Our target was the type II toxin-antitoxin system HicB family antitoxin, from bacteria.

Target sequence: MSSTTTNGIAQTHHKTSAKRKPEESLLVSNYNFTVVFTPAEEGGYTVTCPVLPGLVTEGDTLREAREMAREAITGYLEVLMKHGQPLPEKKSRVRTEQIEIKVMAAA

Starting nanobody sequence: EVQLVESGGGLVQPGGSLRLSCAASGFTISSSRISWVRQAPGKGLEWIGRILRSGGTEYNPSLKSLVTISRDNSKNTLYLQMNSLRAEDTATYYCARKLFEFELLGVLFIGAAYWGQGTTVTVSS

Co-folded model of the target and the binder:
Amino acid sequence: MSSTTTNGIAQTHHKTSAKRKPEESLLVSNYNFTVVFTPAEEGGYTVTCPVLPGLVTEGDTLREAREMAREAITGYLEVLMKHGQPLPEKKSRVRTEQIEIKVMAAA
Amino acid sequence: EVQLVESGGGLVQPGGSLRLSCAASGFTISSSRISWVRQAPGKGLEWIGRILRSGGTEYNPSLKSLVTISRDNSKNTLYLQMNSLRAEDTATYYCARKLFEFELLGVLFIGAAYWGQGTTVTVSS
Repeated sequence: MSSTTTNGIAQTHHKTSAKRKPEESLLVSNYNFTVVFTPAEEGGYTVTCPVLPGLVTEGDTLREAREMAREAITGYLEVLMKHGQPLPEKKSRVRTEQIEIKVMAAA
Repeated sequence: EVQLVESGGGLVQPGGSLRLSCAASGFTISSSRISWVRQAPGKGLEWIGRILRSGGTEYNPSLKSLVTISRDNSKNTLYLQMNSLRAEDTATYYCARKLFEFELLGVLFIGAAYWGQGTTVTVSS
């Protein structure tokens, strides 16, 4: 990537969120993805998906953010299929854990 | 139910100005982030900018000096003012709500939950 010009949308290709009914020849597949909802300071959530790098969306409420995650992930998978790219595993291998860390504060 | 309808496109000479409108129905325009996006013939989508719920605006850096986004909450309408138009600004212009993006195969893809039908701007002598 060139260091002289960075425009995150300069190489944008058309992608719509409107979804057609599956064609008769398509298999129905169920995918499960781990998504991360990050609260924004100004309200709402930013959404990312660890196994789909580069995917970002947002919502004004958690419910909206979930809906947008569904839309974005579906679009991502459709682009992969259209370009003959490998699809991710149907069940995510991502693990989430809470790890407690104790830090000694300087006096 | 939710609808976005663009208008104001047409033929304009190079160097001219044009204001596009996006009339929203089914939601209050000030309650949502809304973007302007364009697509030149045979090209991909290009994000122009957006208006935030606060009324603040953000722009594609390459277009920032040429465009201004505003809204009129009493008319539930979003506007795109374009100045100093050039042939490369010929495109179909859309307003879009609930945008998402991803970078894949070295390309940034843009999608939205709601699109207008678009209004066409042709810049030609």

All structures and binding outcomes here were predicted by computer, and none was measured in an experiment.

We begin in the binder's CDR3 with I110D, at an isoleucine that only grazed the target's I9. Predicted affinity was far lower than for the starting design, which remained the incumbent, our best so far. The variant could not be placed reliably on the target. So light a contact hardly explains the loss, though the isoleucine may have supported its own loop.

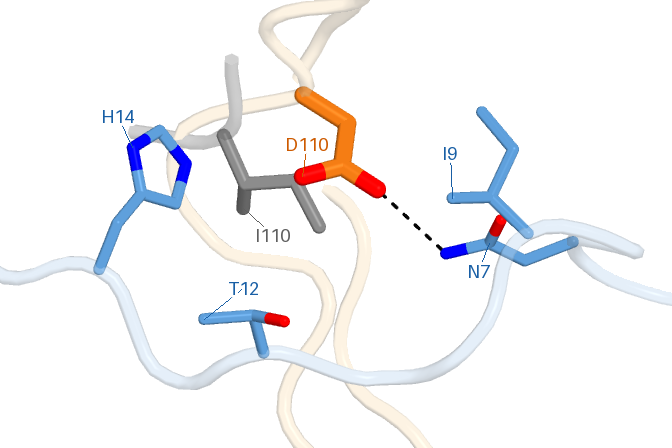
I110D near target residues N7, I9, T12 and H14, with the old side chain gray, the new one orange and the target's residues blue. Dashes in these pictures mark polar contacts in a single prediction; only those that persist from model to model count as bonds in the text.

L105P replaced a CDR3 leucine that rested against the target's H83 and Q85. This variant was predicted to bind worse, and its position was uncertain. Proline restricts the backbone and lacks an amide hydrogen, so it may have distorted the loop.

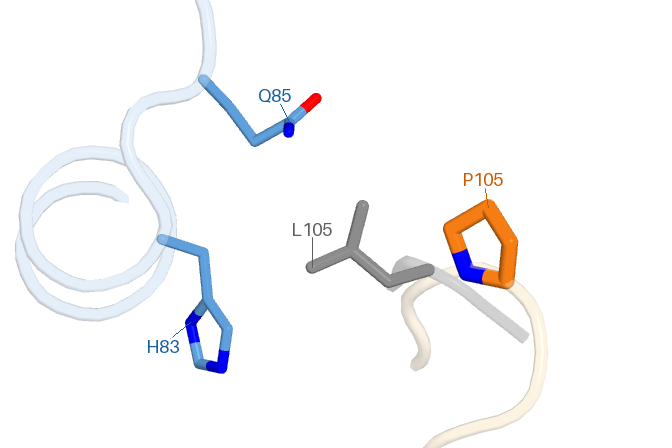
L105P laid onto the earlier design's pose, with target residues H83 and Q85.

Now consider F102K, also in CDR3. The phenylalanine lay between L55 on a target strand and G75, Y76 and V79 on a target helix. The variant scored far below the incumbent and gave no dependable complex. That surface was largely nonpolar, so it probably offered lysine's charge little in exchange for leaving water.

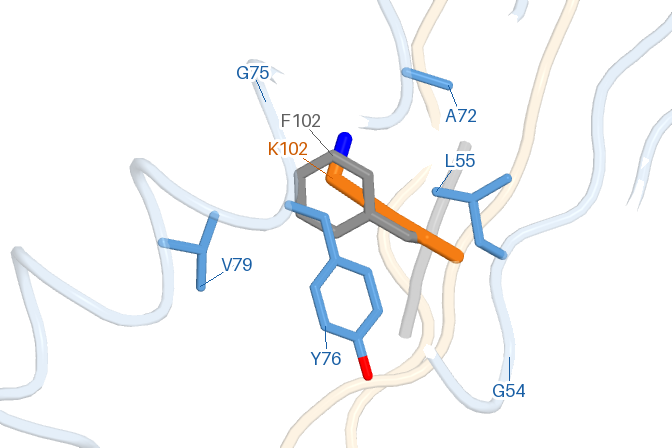
F102K among target residues L55, G75, Y76 and V79.

Next door, E103R reversed the charge of a glutamate that only brushed the target's P53 and G54. Predicted affinity was about the same, and the incumbent stayed. In a shifted pose, the arginine's backbone hydrogen-bonded to that of target G54, and binder L52 met target E42. A backbone bond needs no particular charge, which may explain the indifference.

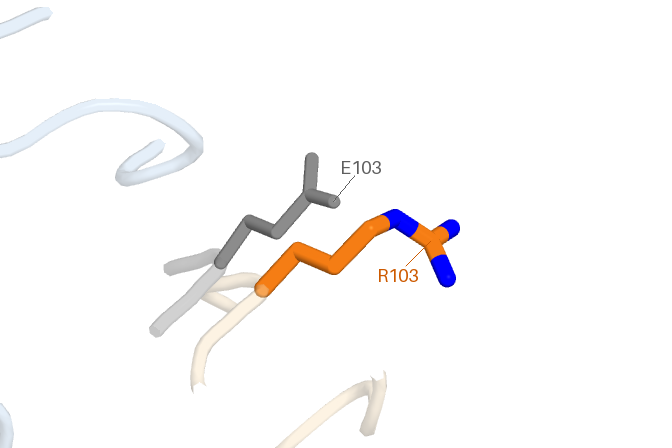
E103R with the old binder laid onto the new pose and no target residue near enough to draw.

F102Y added a hydroxyl to the ring that sat against target L55, G75, Y76 and V79. The substitution was computed to be unfavorable, and no trustworthy pose emerged. Being aromatic was apparently not enough, perhaps because the site had no room or partner for a polar tip.

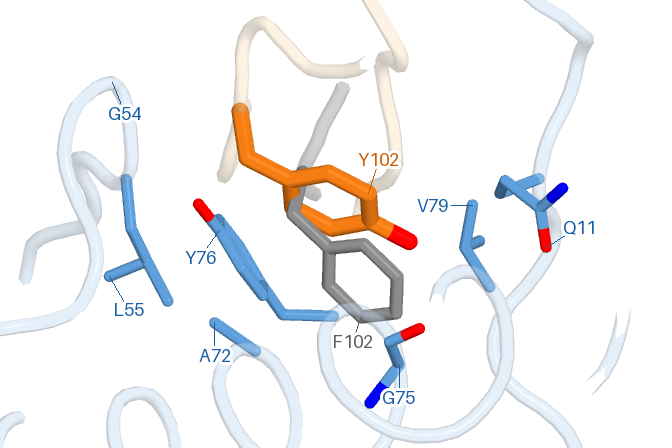
F102Y with target residues L55, A72, G75, Y76 and V79.

L105N put a small amide in place of the leucine beside target H83 and Q85. It scored level with the incumbent and was not kept. The asparagine hydrogen-bonded to Q85 and the binder moved: its L45 and L52 reached target Q11 and E42, respectively, while its L104 left target Y76 and V79. Gains and losses may have cancelled. The tolerance also suggested that proline's problem was more than the missing leucine.

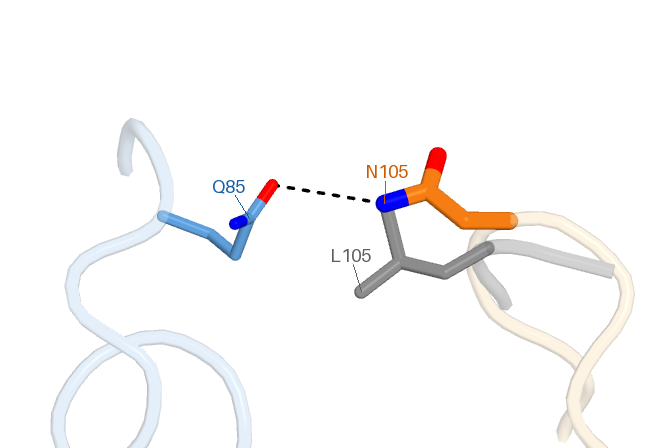
L105N and target Q85, with the old binder laid onto the new pose.

Over in CDR2, R53N removed an arginine that formed a salt bridge with target D60 and a hydrogen bond to the backbone of target E42. Predicted binding hardly changed, so arginine stayed. The pose adjusted, with asparagine hydrogen-bonding to D60 and binder L52 settling against E42, which plausibly made up for the lost charge pair.

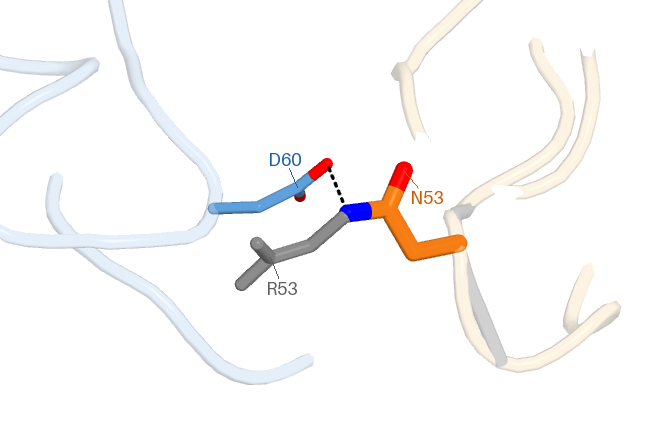
R53N and target D60, with the old binder laid onto the new pose.

F109H changed a CDR3 ring that leaned on the target's V79. The substitution was computed to be roughly neutral and was set aside. In a shifted complex, histidine kept V79 and reached target I9 and A10, while binder L52 again met target E42. A more polar ring could apparently do this job.

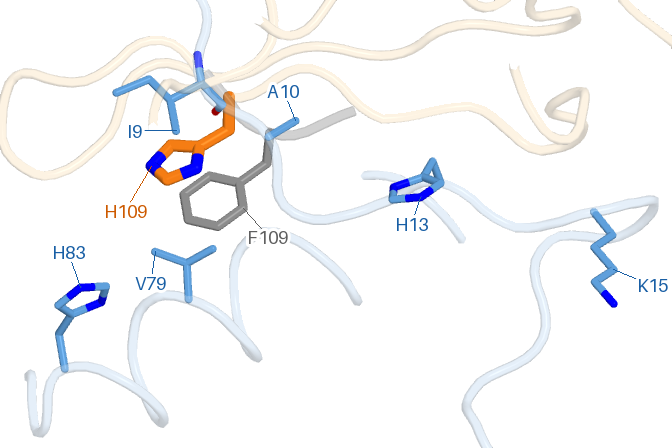
F109H with target residues I9, A10, V79 and H83.

What about F100N? This CDR3 phenylalanine nestled between the target's strand residue T57 and its helical M68, E71 and A72. The substitution was expected to reduce affinity sharply, and no reliable arrangement was found. A short, polar amide probably could not fill the space the ring had occupied.

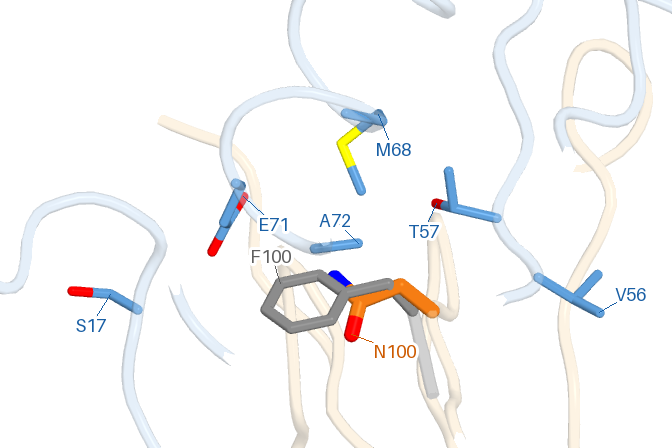
F100N among target residues T57, M68, E71 and A72.

I110A trimmed the isoleucine at the edge of target I9 down to a methyl group. Predicted affinity was lower, with no well-defined pose. Since uncharged alanine also lost ground, aspartate's charge was probably only part of the earlier story, and nonpolar bulk itself seemed to matter.

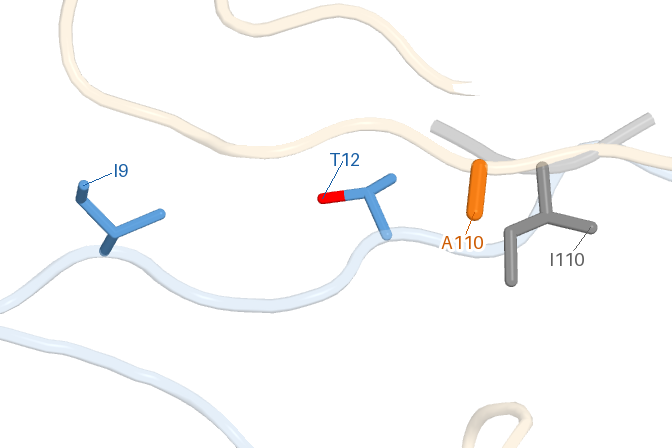
I110A beside target residues I9 and T12.

A112H enlarged a CDR3 alanine that had no lasting contact with the target. The variant scored below the incumbent, and its placement was unresolved. The contacts gave no explanation, although a ring might have crowded the loop.

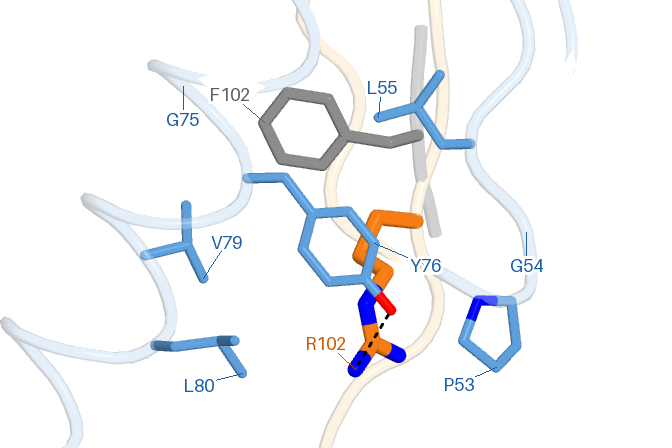
F102R among target residues L55, G75, Y76, V79 and L80.

That ring substitution at 112 was in fact tried just after F102R, which put arginine in place of the phenylalanine against target L55, G75, Y76 and V79. F102R was predicted to bind far worse and yielded no credible complex. As with lysine, a charge on this nonpolar patch was the likely cause. Neither F102R nor A112H displaced the incumbent.

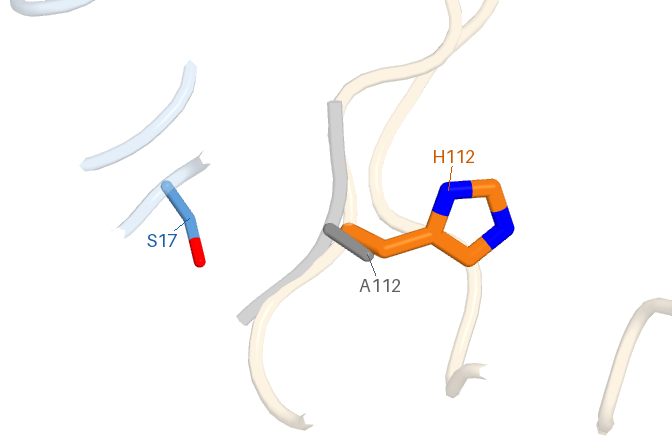
A112H laid onto the earlier design's pose, with target residue S17.

Y114D exchanged a CDR3 tyrosine that made no consistent contact with the target. Predicted affinity was essentially unchanged, and tyrosine was retained. Aspartate found no steady partner either, although the pose moved and binder S32 gained a hydrogen bond to target D60. This side chain seemed to contribute little to the interface.

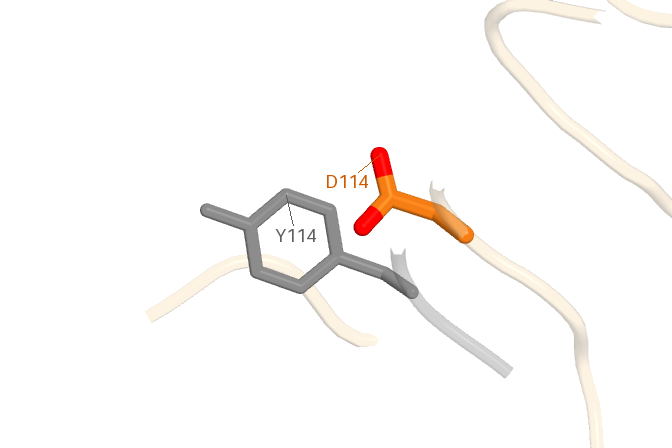
Y114D, with no target residue close enough to be drawn.

F100W placed a larger ring system where phenylalanine touched target T57, M68, E71 and A72. The variant was predicted to bind better and became the incumbent. With a shift in pose, tryptophan kept those neighbors, reached target H14 and hydrogen-bonded to E71. An indole offers both a broad nonpolar face and an NH donor, which probably suited a site bordered by glutamate. Asparagine had offered a donor too, but without the bulk.

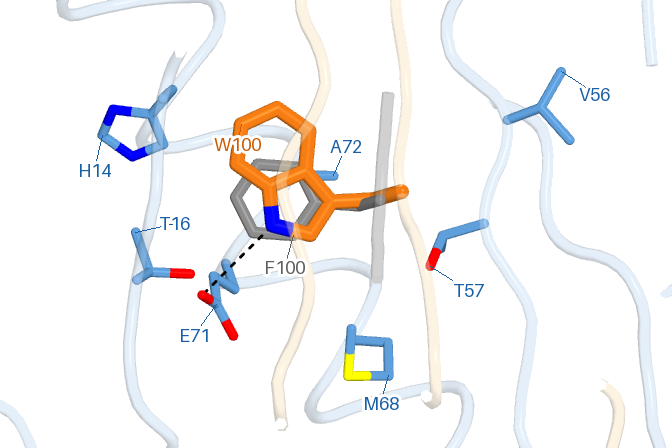
F100W with target residues H14, T57, M68, E71 and A72.

On that background, K98G removed a CDR3 lysine that lay along target E64 and M68 and formed a salt bridge with E64. Predicted affinity was higher, and the substitution was carried forward. Glycine itself made only glancing contact, but binder R97 now paired with E64. The backbone of binder L99 also traded its hydrogen bond to target T57 for bonding with E58, including a backbone-to-backbone link. Glycine's small size or flexibility may have let the loop settle along the target strand.

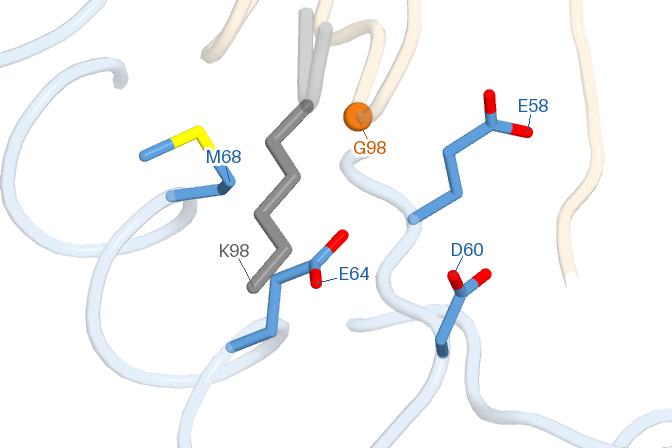
K98G near target residues E58, D60, E64 and M68.

A113L lengthened a CDR3 alanine that sat against the target's M68. This variant scored far below the new incumbent. Leucine touched target E67 as well as M68, and binder R53 pressed against target D60, but binder L99 lost its packing and backbone hydrogen bonds with target E58. The extra bulk probably wedged the loop away from the strand.

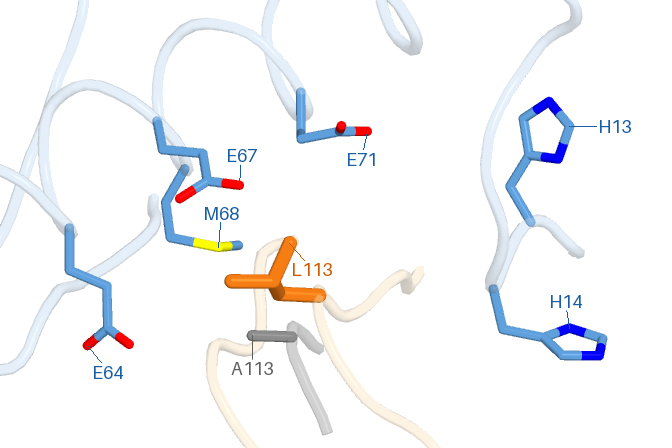
A113L with target residues E64, E67, M68 and E71.

Back in CDR2, S54N replaced a serine that scarcely reached target E42. The substitution was expected to enhance affinity, and it joined F100W and K98G in the incumbent. Asparagine lay against E42, and in the adjusted pose binder R53 hydrogen-bonded to the backbone of target G59. The longer side chain may have helped seat CDR2 on this part of the target.

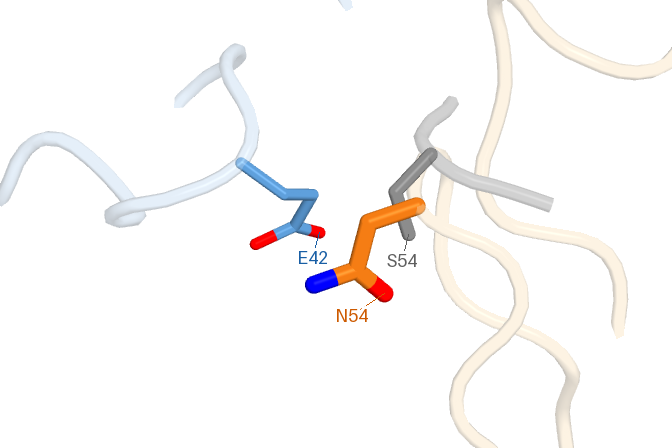
S54N beside target residue E42.

F102H brought a smaller, polar ring to the phenylalanine's place among target L55, G75, Y76 and V79. Predicted affinity was far lower. Histidine touched L55, A72 and Y76 and hydrogen-bonded to the backbones of A72 and Y76, but gave up G75 and V79. As the binder shifted, its R50 lost a salt bridge with target E58, its L99 switched from bonding E58 back to T57, and its E103 gained a backbone bond with target G54. The new polar bonds apparently could not repay the lost nonpolar fit and the weakened hold on E58.

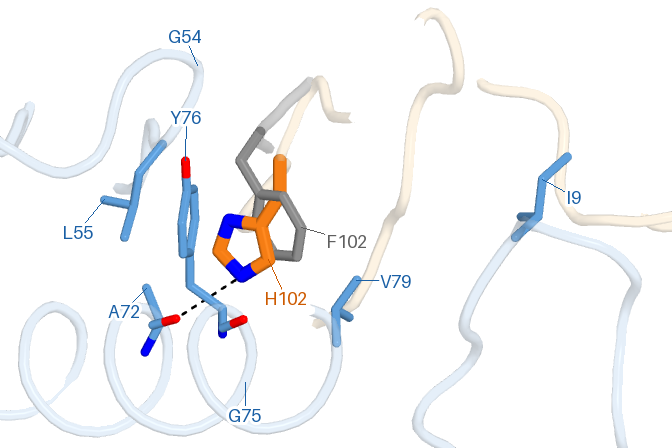
F102H among target residues L55, A72, G75, Y76 and V79.

F109Y added a hydroxyl to the ring resting on target V79. The variant scored about even with the incumbent and was not adopted. Tyrosine kept the V79 contact through a change in pose, suggesting, as histidine had, that this position accepted various rings.

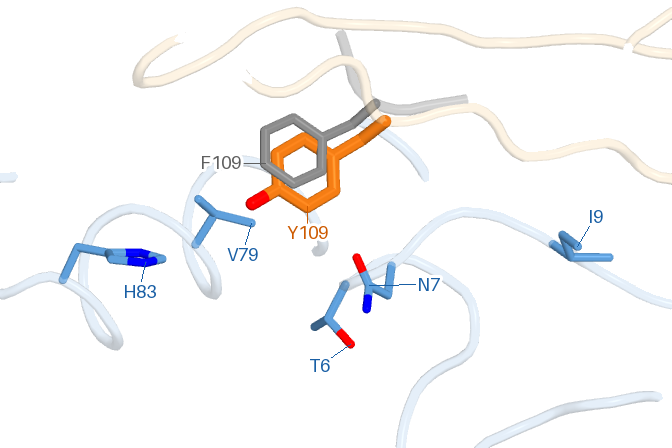
F109Y with target residues T6, N7, I9, V79 and H83.

The best design overall was therefore S54N/K98G/F100W. It was predicted to bind far better than the start, with moderate confidence in its modelled interface.

Final nanobody sequence: EVQLVESGGGLVQPGGSLRLSCAASGFTISSSRISWVRQAPGKGLEWIGRILRNGGTEYNPSLKSLVTISRDNSKNTLYLQMNSLRAEDTATYYCARGLWEFELLGVLFIGAAYWGQGTTVTVSS

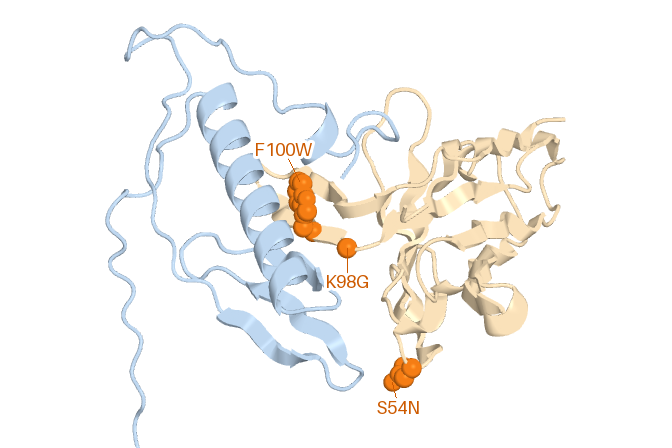
The whole final complex, with the target pale blue, the binder pale orange and the side chains of S54N/K98G/F100W as orange spheres.

So what did this target want? The predictions favored a CDR3 that laid large hydrophobic rings between the target's strand and helix: tryptophan at binder position 100 and phenylalanine at 102, where every replacement tried did worse. Binder L104, L105 and F109 covered the helix and the loop beyond it, with asparagine tolerated at 105 and other rings at 109. Small residues, glycine at 98 and alanine at 113, were preferred, probably because they let the binder's backbone pair with target E58. Around the target's acidic E42, E58, D60 and E64, the best model placed binder arginines 33, 50, 53 and 97 and the favored N54, although asparagine had also served at 53.

In the binder, the predictions argued against charge or polarity at 102, a small polar residue at 100, proline at 105, loss of nonpolar bulk at 110, and larger side chains at 112 or 113.